# Substitutions in a nanobody designed against YbeY

The target is the rRNA maturation RNase YbeY from Candidatus Berkelbacteria.

Target sequence: MGCVKNCKRKTFVIRLKNLSTIKLDEKILYRFSKQIIDKSYHVEIIFVNKKKIKILNQKYRNLNQETDILTFTDEKKDSLHQIIICPEIAEKNSHQYNNNFEKELELLIFHGLQHIIGKHHL

Starting nanobody, numbered sequentially along the chain: QVQLVESGGGLVQAGGSLRLSCAASGYIDGISTLGWYRQAPGKERELVAGILIELGTTYYADSVKGRFTISRDNAKNTVYLQMNSLKPEDTAVYYCAARIFPRVSLSYWGQGTQVTVSS

Co-folded model of the target and the binder:
Amino acid sequence: MGCVKNCKRKTFVIRLKNLSTIKLDEKILYRFSKQIIDKSYHVEIIFVNKKKIKILNQKYRNLNQETDILTFTDEKKDSLHQIIICPEIAEKNSHQYNNNFEKELELLIFHGLQHIIGKHHL
Amino acid sequence: QVQLVESGGGLVQAGGSLRLSCAASGYIDGISTLGWYRQAPGKERELVAGILIELGTTYYADSVKGRFTISRDNAKNTVYLQMNSLKPEDTAVYYCAARIFPRVSLSYWGQGTQVTVSS
Repeated sequence: MGCVKNCKRKTFVIRLKNLSTIKLDEKILYRFSKQIIDKSYHVEIIFVNKKKIKILNQKYRNLNQETDILTFTDEKKDSLHQIIICPEIAEKNSHQYNNNFEKELELLIFHGLQHIIGKHHL
Repeated sequence: QVQLVESGGGLVQAGGSLRLSCAASGYIDGISTLGWYRQAPGKERELVAGILIELGTTYYADSVKGRFTISRDNAKNTVYLQMNSLKPEDTAVYYCAARIFPRVSLSYWGQGTQVTVSS
């Protein structure tokens, strides 16, 4: 095995998919996401309604309740990582805390991306 | 405790088609994501396509978008990769991989199936 560095760069891909009924400024959210995660990751950020995220939470966490975010990740950087966000719940939370809706979404995205980046487990 | 078995590889002329299958068995209820990866000789393994099982959302690498389609047959616990308009650059060993939720779970990998595209 030589000490030659791998000259090929991994393709960096962030894909946003809005499956919710709430209109989102995807260009701003994409630009924000690129500032946080490096080019070695493949990440989907998927926005879903309350019913969909509750189904996911029940199936995978055995919790029959709504949640604002779920992150599907593993120990391999080159895996497809997924962040699922419910913008309806984010909007509700922003009103409850008198916060900006777009900032609430950015906080959730930051949380999910940090989870992916920081999980070199175990 | 997930076993993945790929099939459907082979030799095909450029412009041709193949359909790969990934049959999953064992503890399959916990699978959140199934993906197809490929590795050509002397190259890094790369993600080709993926599917988030519960939502049915699909992901494609730019190099295969519009040519490859990932799909799922729930009744058979099988995920497919339909590969159309094949190019010599698609020549690789293709691997199926599964992620188990809820926490950071180990990825499970099949043994791989060879796809060779001749000009």

All structures and binding outcomes here are computed predictions, not measurements.

## 1. Glu54Trp

Binder Glu54, in CDR2, forms a salt bridge with target Lys59 and lies against Ile55, Leu56 and Tyr60. The Glu54Trp substitution is predicted to reduce affinity sharply. No reliable pose emerges. Tryptophan removes the charge pairing and may be too bulky to sit beside this target helix.

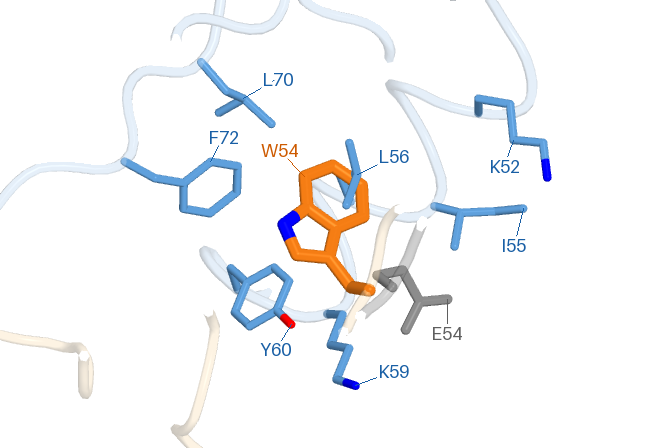
Glu54Trp overlaid on the incumbent's pose near target Leu56, Lys59 and Tyr60, with the old side chain gray, the new one orange and target residues blue. The close-ups each come from a single predicted structure, whose polar contacts are dashed; the discussion ignores those that don't recur across predictions.

## 2. Arg99Thr + Phe101Val + Pro102Gln

In CDR3, binder Arg99 pairs with target Asp74 and hydrogen-bonds to the Leu80 backbone. Binder Phe101 contacts target Tyr60, Arg61 and Phe72, and binder Pro102 meets the same tyrosine. Predicted binding under the three substitutions is severely impaired. The mutant cannot be placed with confidence. Threonine lacks arginine's reach and charge, a plausible cause, though the effects cannot be separated.

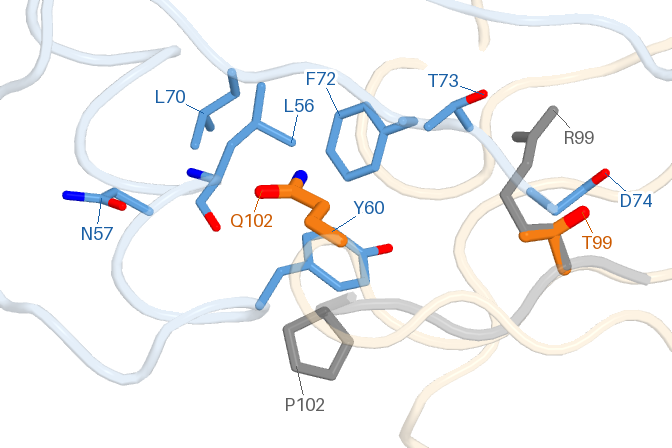
Arg99Thr and Pro102Gln overlaid on the incumbent's pose near target Tyr60, Phe72 and Asp74.

## 3. Thr33Asn + Leu55Tyr

Binder Thr33, in CDR1, hydrogen-bonds to target Gln82, while binder Leu55, in CDR2, rests among target Ile46, Lys52 and Leu56. The mutant is predicted to engage the target far less strongly than the incumbent does. Its contacts are unresolved. Tyrosine may crowd a patch suited to leucine, or asparagine may misplace the hydrogen bond.

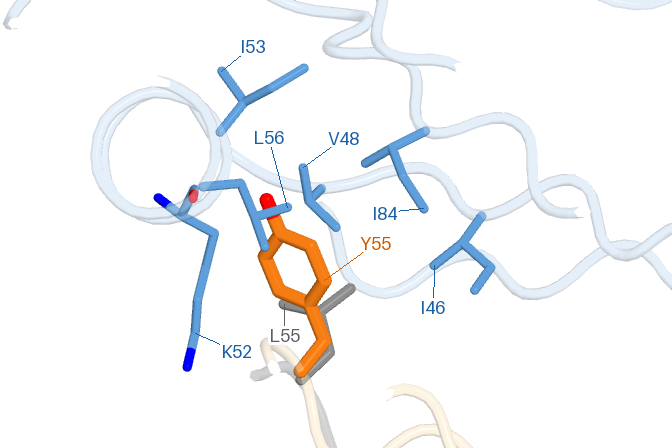
Leu55Tyr overlaid on the incumbent's pose near target Ile46, Lys52 and Leu56.

## 4. Ile31Leu + Arg99Gln

Binder Ile31, in CDR1, hydrogen-bonds through its backbone to target Tyr60, and binder Arg99 links target Asp74 and Leu80. Given both substitutions, the binder is expected to bind much worse. No dependable complex is obtained. Leucine could keep a backbone bond, so suspicion falls mainly on glutamine, which cannot form arginine's salt bridge.

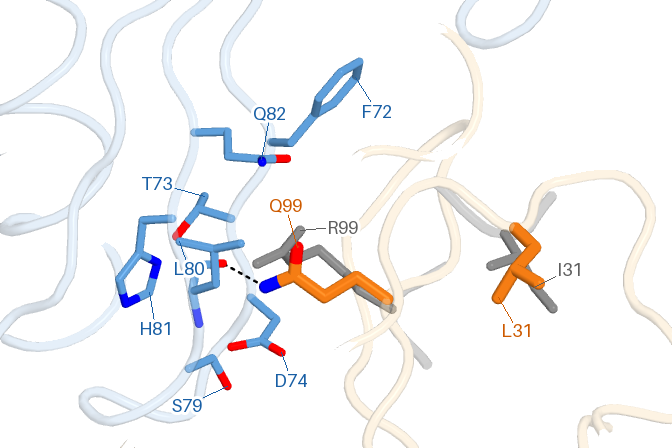
Ile31Leu and Arg99Gln with target Phe72, Asp74 and Leu80.

## 5. Phe101Gly

The ring of binder Phe101 lies against target Tyr60, Arg61 and Phe72. According to the structural model, Phe101Gly increases binding, and the mutant becomes the incumbent. Glycine only grazes target Tyr60 and Phe72, while the binder's framework Tyr37 gains a contact with target Ser79. Losing local contact does not explain the gain, but a smaller, more flexible residue may let CDR3 settle better.

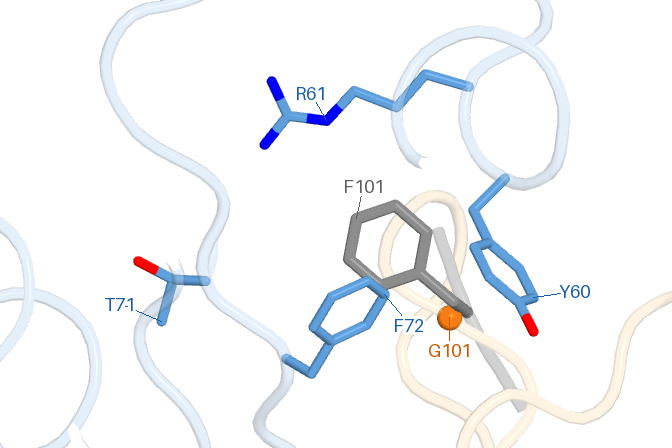
Phe101Gly with target Tyr60, Arg61 and Phe72.

## 6. Ser32Tyr

Binder Ser32, in CDR1, sits against target Tyr60 and Phe72. Versus the incumbent, Ser32Tyr is predicted to be a much weaker binder. Its placement on the target is uncertain. The space beside the two target rings seems too small for a third.

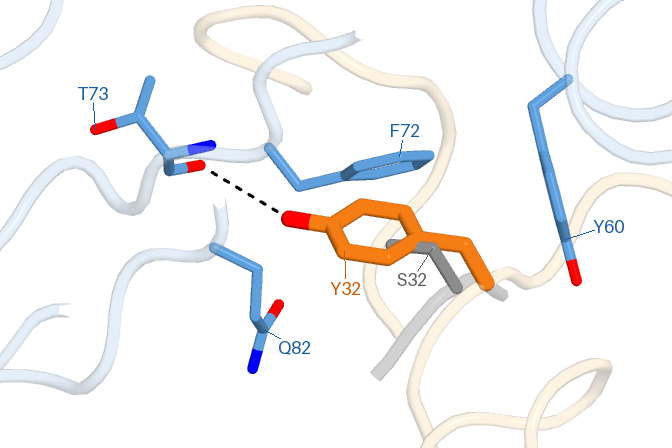
Ser32Tyr with target Tyr60 and Phe72.

## 7. Arg99His

Binder Arg99 runs along target Phe72 and Thr73, pairs with Asp74 and bonds to the Leu80 backbone. The Arg99His substitution greatly reduces predicted affinity. No credible pose remains. This single change shows that the prediction depends on position 99, probably because the shorter, mostly uncharged histidine cannot span the target loop as arginine does.

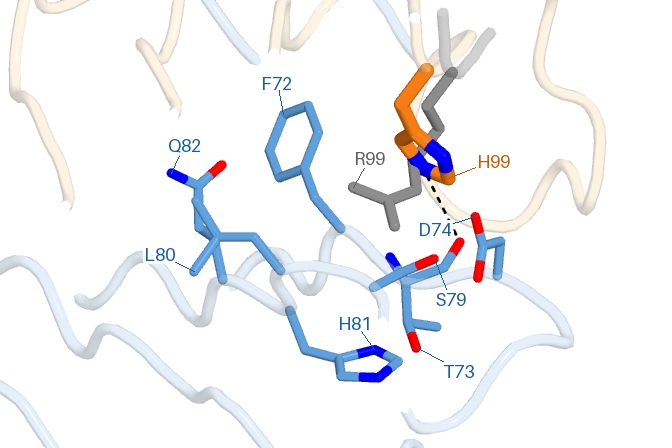
Arg99His with target Phe72, Asp74 and Leu80.

## 8. Ser32Ala

Binder Ser32 touches target Tyr60 and Phe72. Predicted binding under Ser32Ala is roughly preserved, and the incumbent stays. Alanine meets the same two residues, suggesting that small size matters here and the hydroxyl is dispensable.

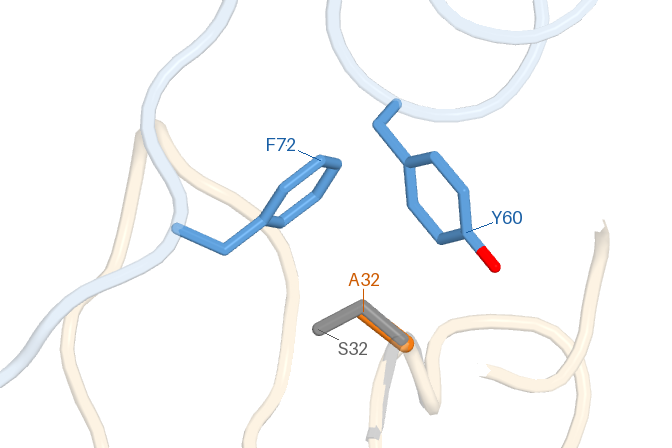
Ser32Ala with target Tyr60 and Phe72.

## 9. Gly30Trp + Arg99Ile + Gly101Ser

Binder Gly30 and Gly101 both skim target Tyr60, the latter also reaching Phe72, while binder Arg99 holds target Asp74 and Leu80. The modelled mutant engages the target far less strongly than the incumbent does. Its binding mode is undefined. Isoleucine cannot replace arginine's polar bonds, which may be cause enough, though bulk at either glycine could contribute.

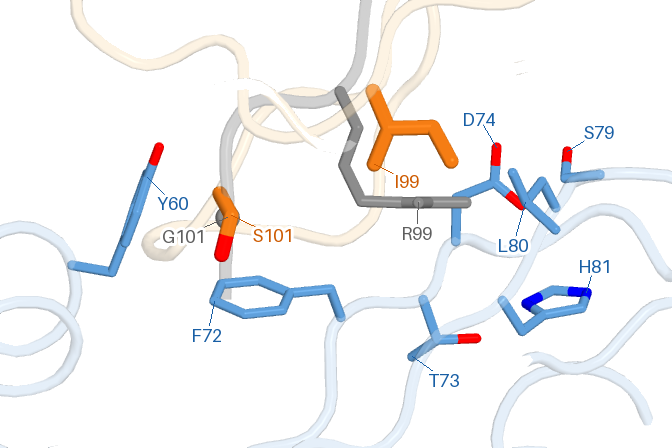
Arg99Ile and Gly101Ser with target Tyr60, Phe72 and Asp74.

## 10. Ser32Ala + Leu52Phe + Ser107Arg

Binder Ser32 contacts target Tyr60 and Phe72, CDR2 Leu52 touches target Gln82, and CDR3 Ser107 hydrogen-bonds to target Asp74. Given these substitutions, the binder is predicted to bind better, and all three are carried forward.

Binder Arg107 forms salt bridges with target Asp74 and Asp78, binder Phe52 extends to target Leu56 and Phe72, and Ala32 keeps serine's contacts. Elsewhere, binder Arg103 comes close to the like-charged target Arg61. As Ser32Ala alone is about neutral, charge pairing with the acidic loop, fuller hydrophobic packing, or both probably supply the gain.

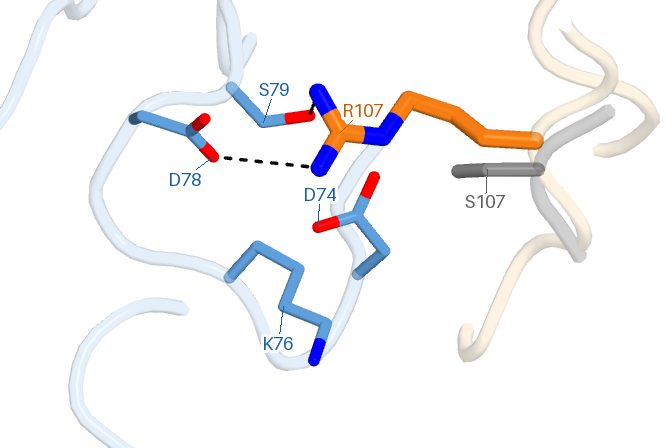
Ser107Arg with target Asp74, Lys76, Asp78 and Ser79.

## 11. Ile31Leu + Arg103Pro

The backbone of binder Ile31 bonds to target Tyr60, and binder Arg103, in CDR3, lies near target Arg61. According to the structural model, the pair increases binding, and both enter the incumbent.

Leu31 keeps the backbone bond, and Pro103 only brushes target Tyr60. Binder Tyr37 gains a hydrogen bond to the target Asp78 backbone, while binder Arg99 loses its salt bridge to target Asp74 but stays against it. Relief of charge repulsion or a stiffer CDR3 could be responsible, although neither substitution is tested alone.

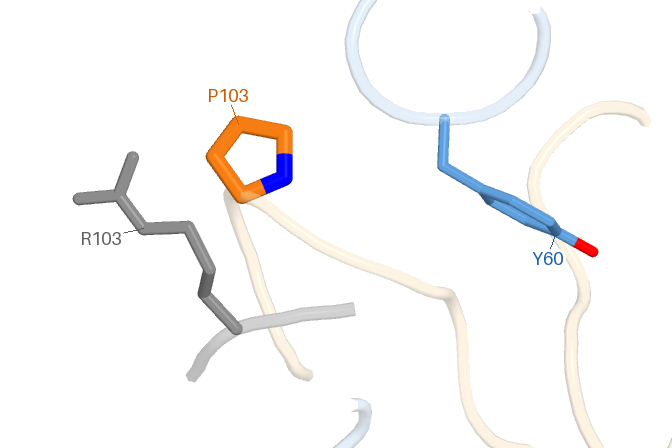
Arg103Pro beside target Tyr60, with the earlier binder overlaid on the mutant's pose.

## 12. Tyr59Lys + Arg99Ser

Binder Tyr59, in CDR2, lies across target Arg15, His42, Glu44 and Leu80, hydrogen-bonding to the histidine. Binder Arg99 now bonds to target Gln82 and the backbones of Phe72 and Leu80. Versus the incumbent, this mutant is predicted to be far weaker. No trustworthy pose is found. Serine likely cannot reach arginine's partners, and losing the ring that lies on the target's strands may add to the cost.

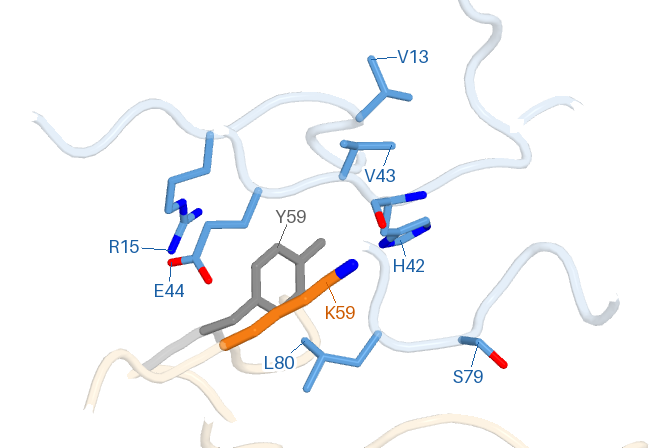
Tyr59Lys with target Arg15, His42 and Glu44.

## 13. Ala32Phe + Tyr59Phe + Arg107Pro

Binder Ala32 adjoins target Tyr60 and Phe72, binder Tyr59 bonds to target His42, and binder Arg107 pairs with target Asp74 and Asp78. Together the substitutions reduce predicted affinity steeply. New contacts cannot be assigned. Crowding at position 32 would echo Ser32Tyr, but the lost hydroxyl and positive charge are also candidates.

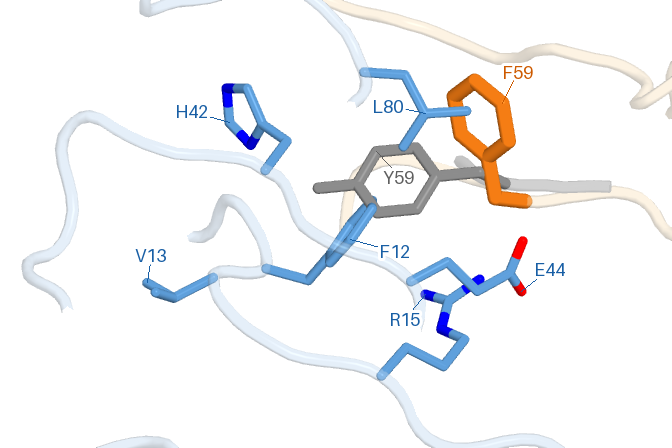
Tyr59Phe with target Arg15, His42 and Leu80.

## 14. Leu31Tyr + Arg107Tyr

Binder Leu31 makes a backbone bond to target Tyr60, while binder Arg107 bridges target Asp74 and Asp78 and bonds to Ser79. Predicted binding under this pair is heavily impaired. Tyr31 retains the backbone bond, whereas Tyr107 merely rests on target Asp74 and Ser79, and binder Tyr37 loses its hold on target Asp78. The missing salt bridges are the likeliest cause, though Tyr31 may share the blame.

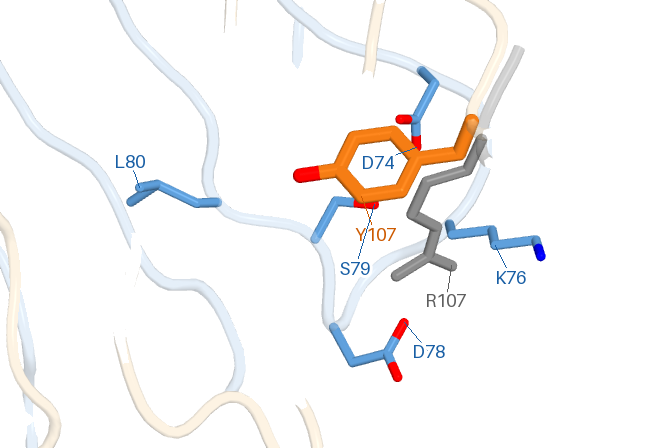
Arg107Tyr with target Asp74, Asp78 and Ser79.

## 15. Thr57Val

Binder Thr57, in CDR2, contacts target Lys17 and Ile46. The Thr57Val mutant is expected to engage the target about as strongly as the incumbent does, and is not carried forward. Valine keeps both contacts, suggesting that shape matters more here than the hydroxyl.

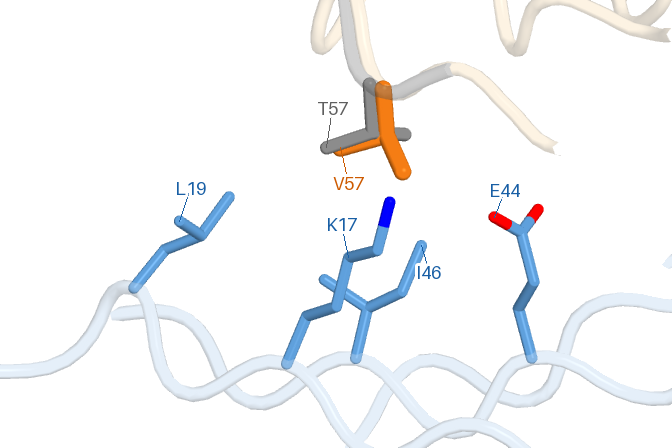
Thr57Val with target Lys17 and Ile46.

## 16. Leu31Phe + Leu55Gln

Binder Leu31 bonds through its backbone to target Tyr60, and binder Leu55 nestles against target Ile46, Val48 and Lys52. Given both substitutions, the binder is expected to bind much worse. The model settles on no convincing pose. Polar glutamine may suit this largely hydrophobic patch poorly, and a ring at position 31 may also interfere.

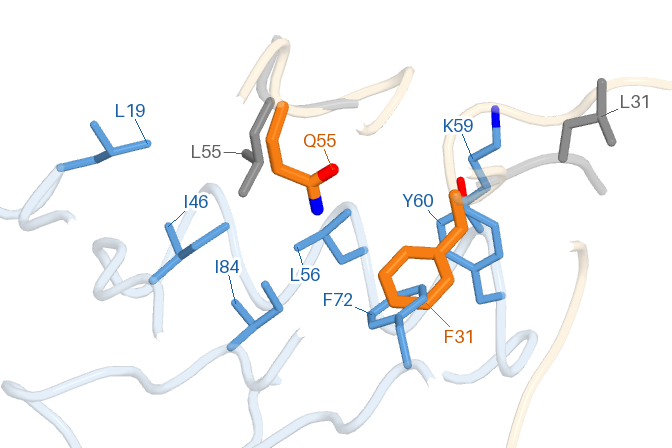
Leu31Phe and Leu55Gln overlaid on the incumbent's pose near target Ile46, Leu56 and Tyr60.

## Final design and target preferences

The best design is mutant 11, which carries Ile31Leu + Ser32Ala + Leu52Phe + Phe101Gly + Arg103Pro + Ser107Arg. It is predicted to bind far better than the starting nanobody, with a confidently modelled interface.

Final sequence: QVQLVESGGGLVQAGGSLRLSCAASGYIDGLATLGWYRQAPGKERELVAGIFIELGTTYYADSVKGRFTISRDNAKNTVYLQMNSLKPEDTAVYYCAARIGPPVSLRYWGQGTQVTVSS

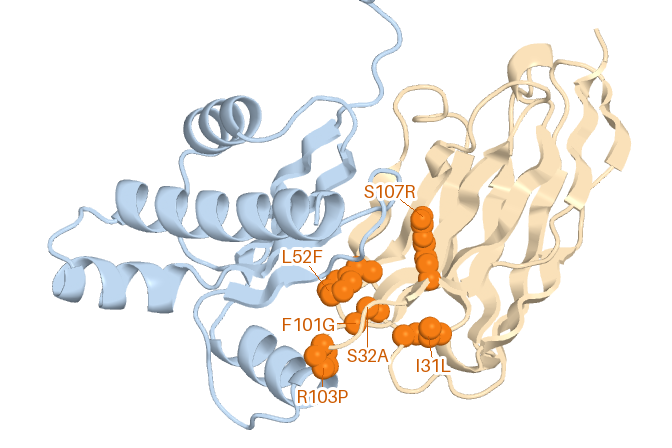
The whole final complex, with the target pale blue, the binder pale orange and side chains that differ from the start as orange spheres.

The predictions favor two CDR3 arginines facing the target stretch from Phe72 to Gln82. Binder Arg99 supplies long-reaching hydrogen bonds, and every mutant that replaces it fares far worse. Binder Arg107 complements target Asp74 and Asp78. Beside target Tyr60 and Phe72, small binder residues are preferred: serine or alanine at 32 and glycine at 101.

In CDR2, the predictions favor Glu54 opposite target Lys59 and accept threonine or valine at 57. Support for binder Phe52 and Leu55 on hydrophobic surfaces, Thr33 and Tyr59 as hydrogen-bond partners, and Leu31, Pro103 and Arg107 comes only from combined substitutions, so it is less certain.

The predictions argue most clearly against replacing binder Arg99 or placing a large ring at 32 or 54. More tentatively, they disfavor aromatic residues at binder position 31, tyrosine or glutamine at 55, loss of the charge at 107, and a positive charge at 103 near target Arg61.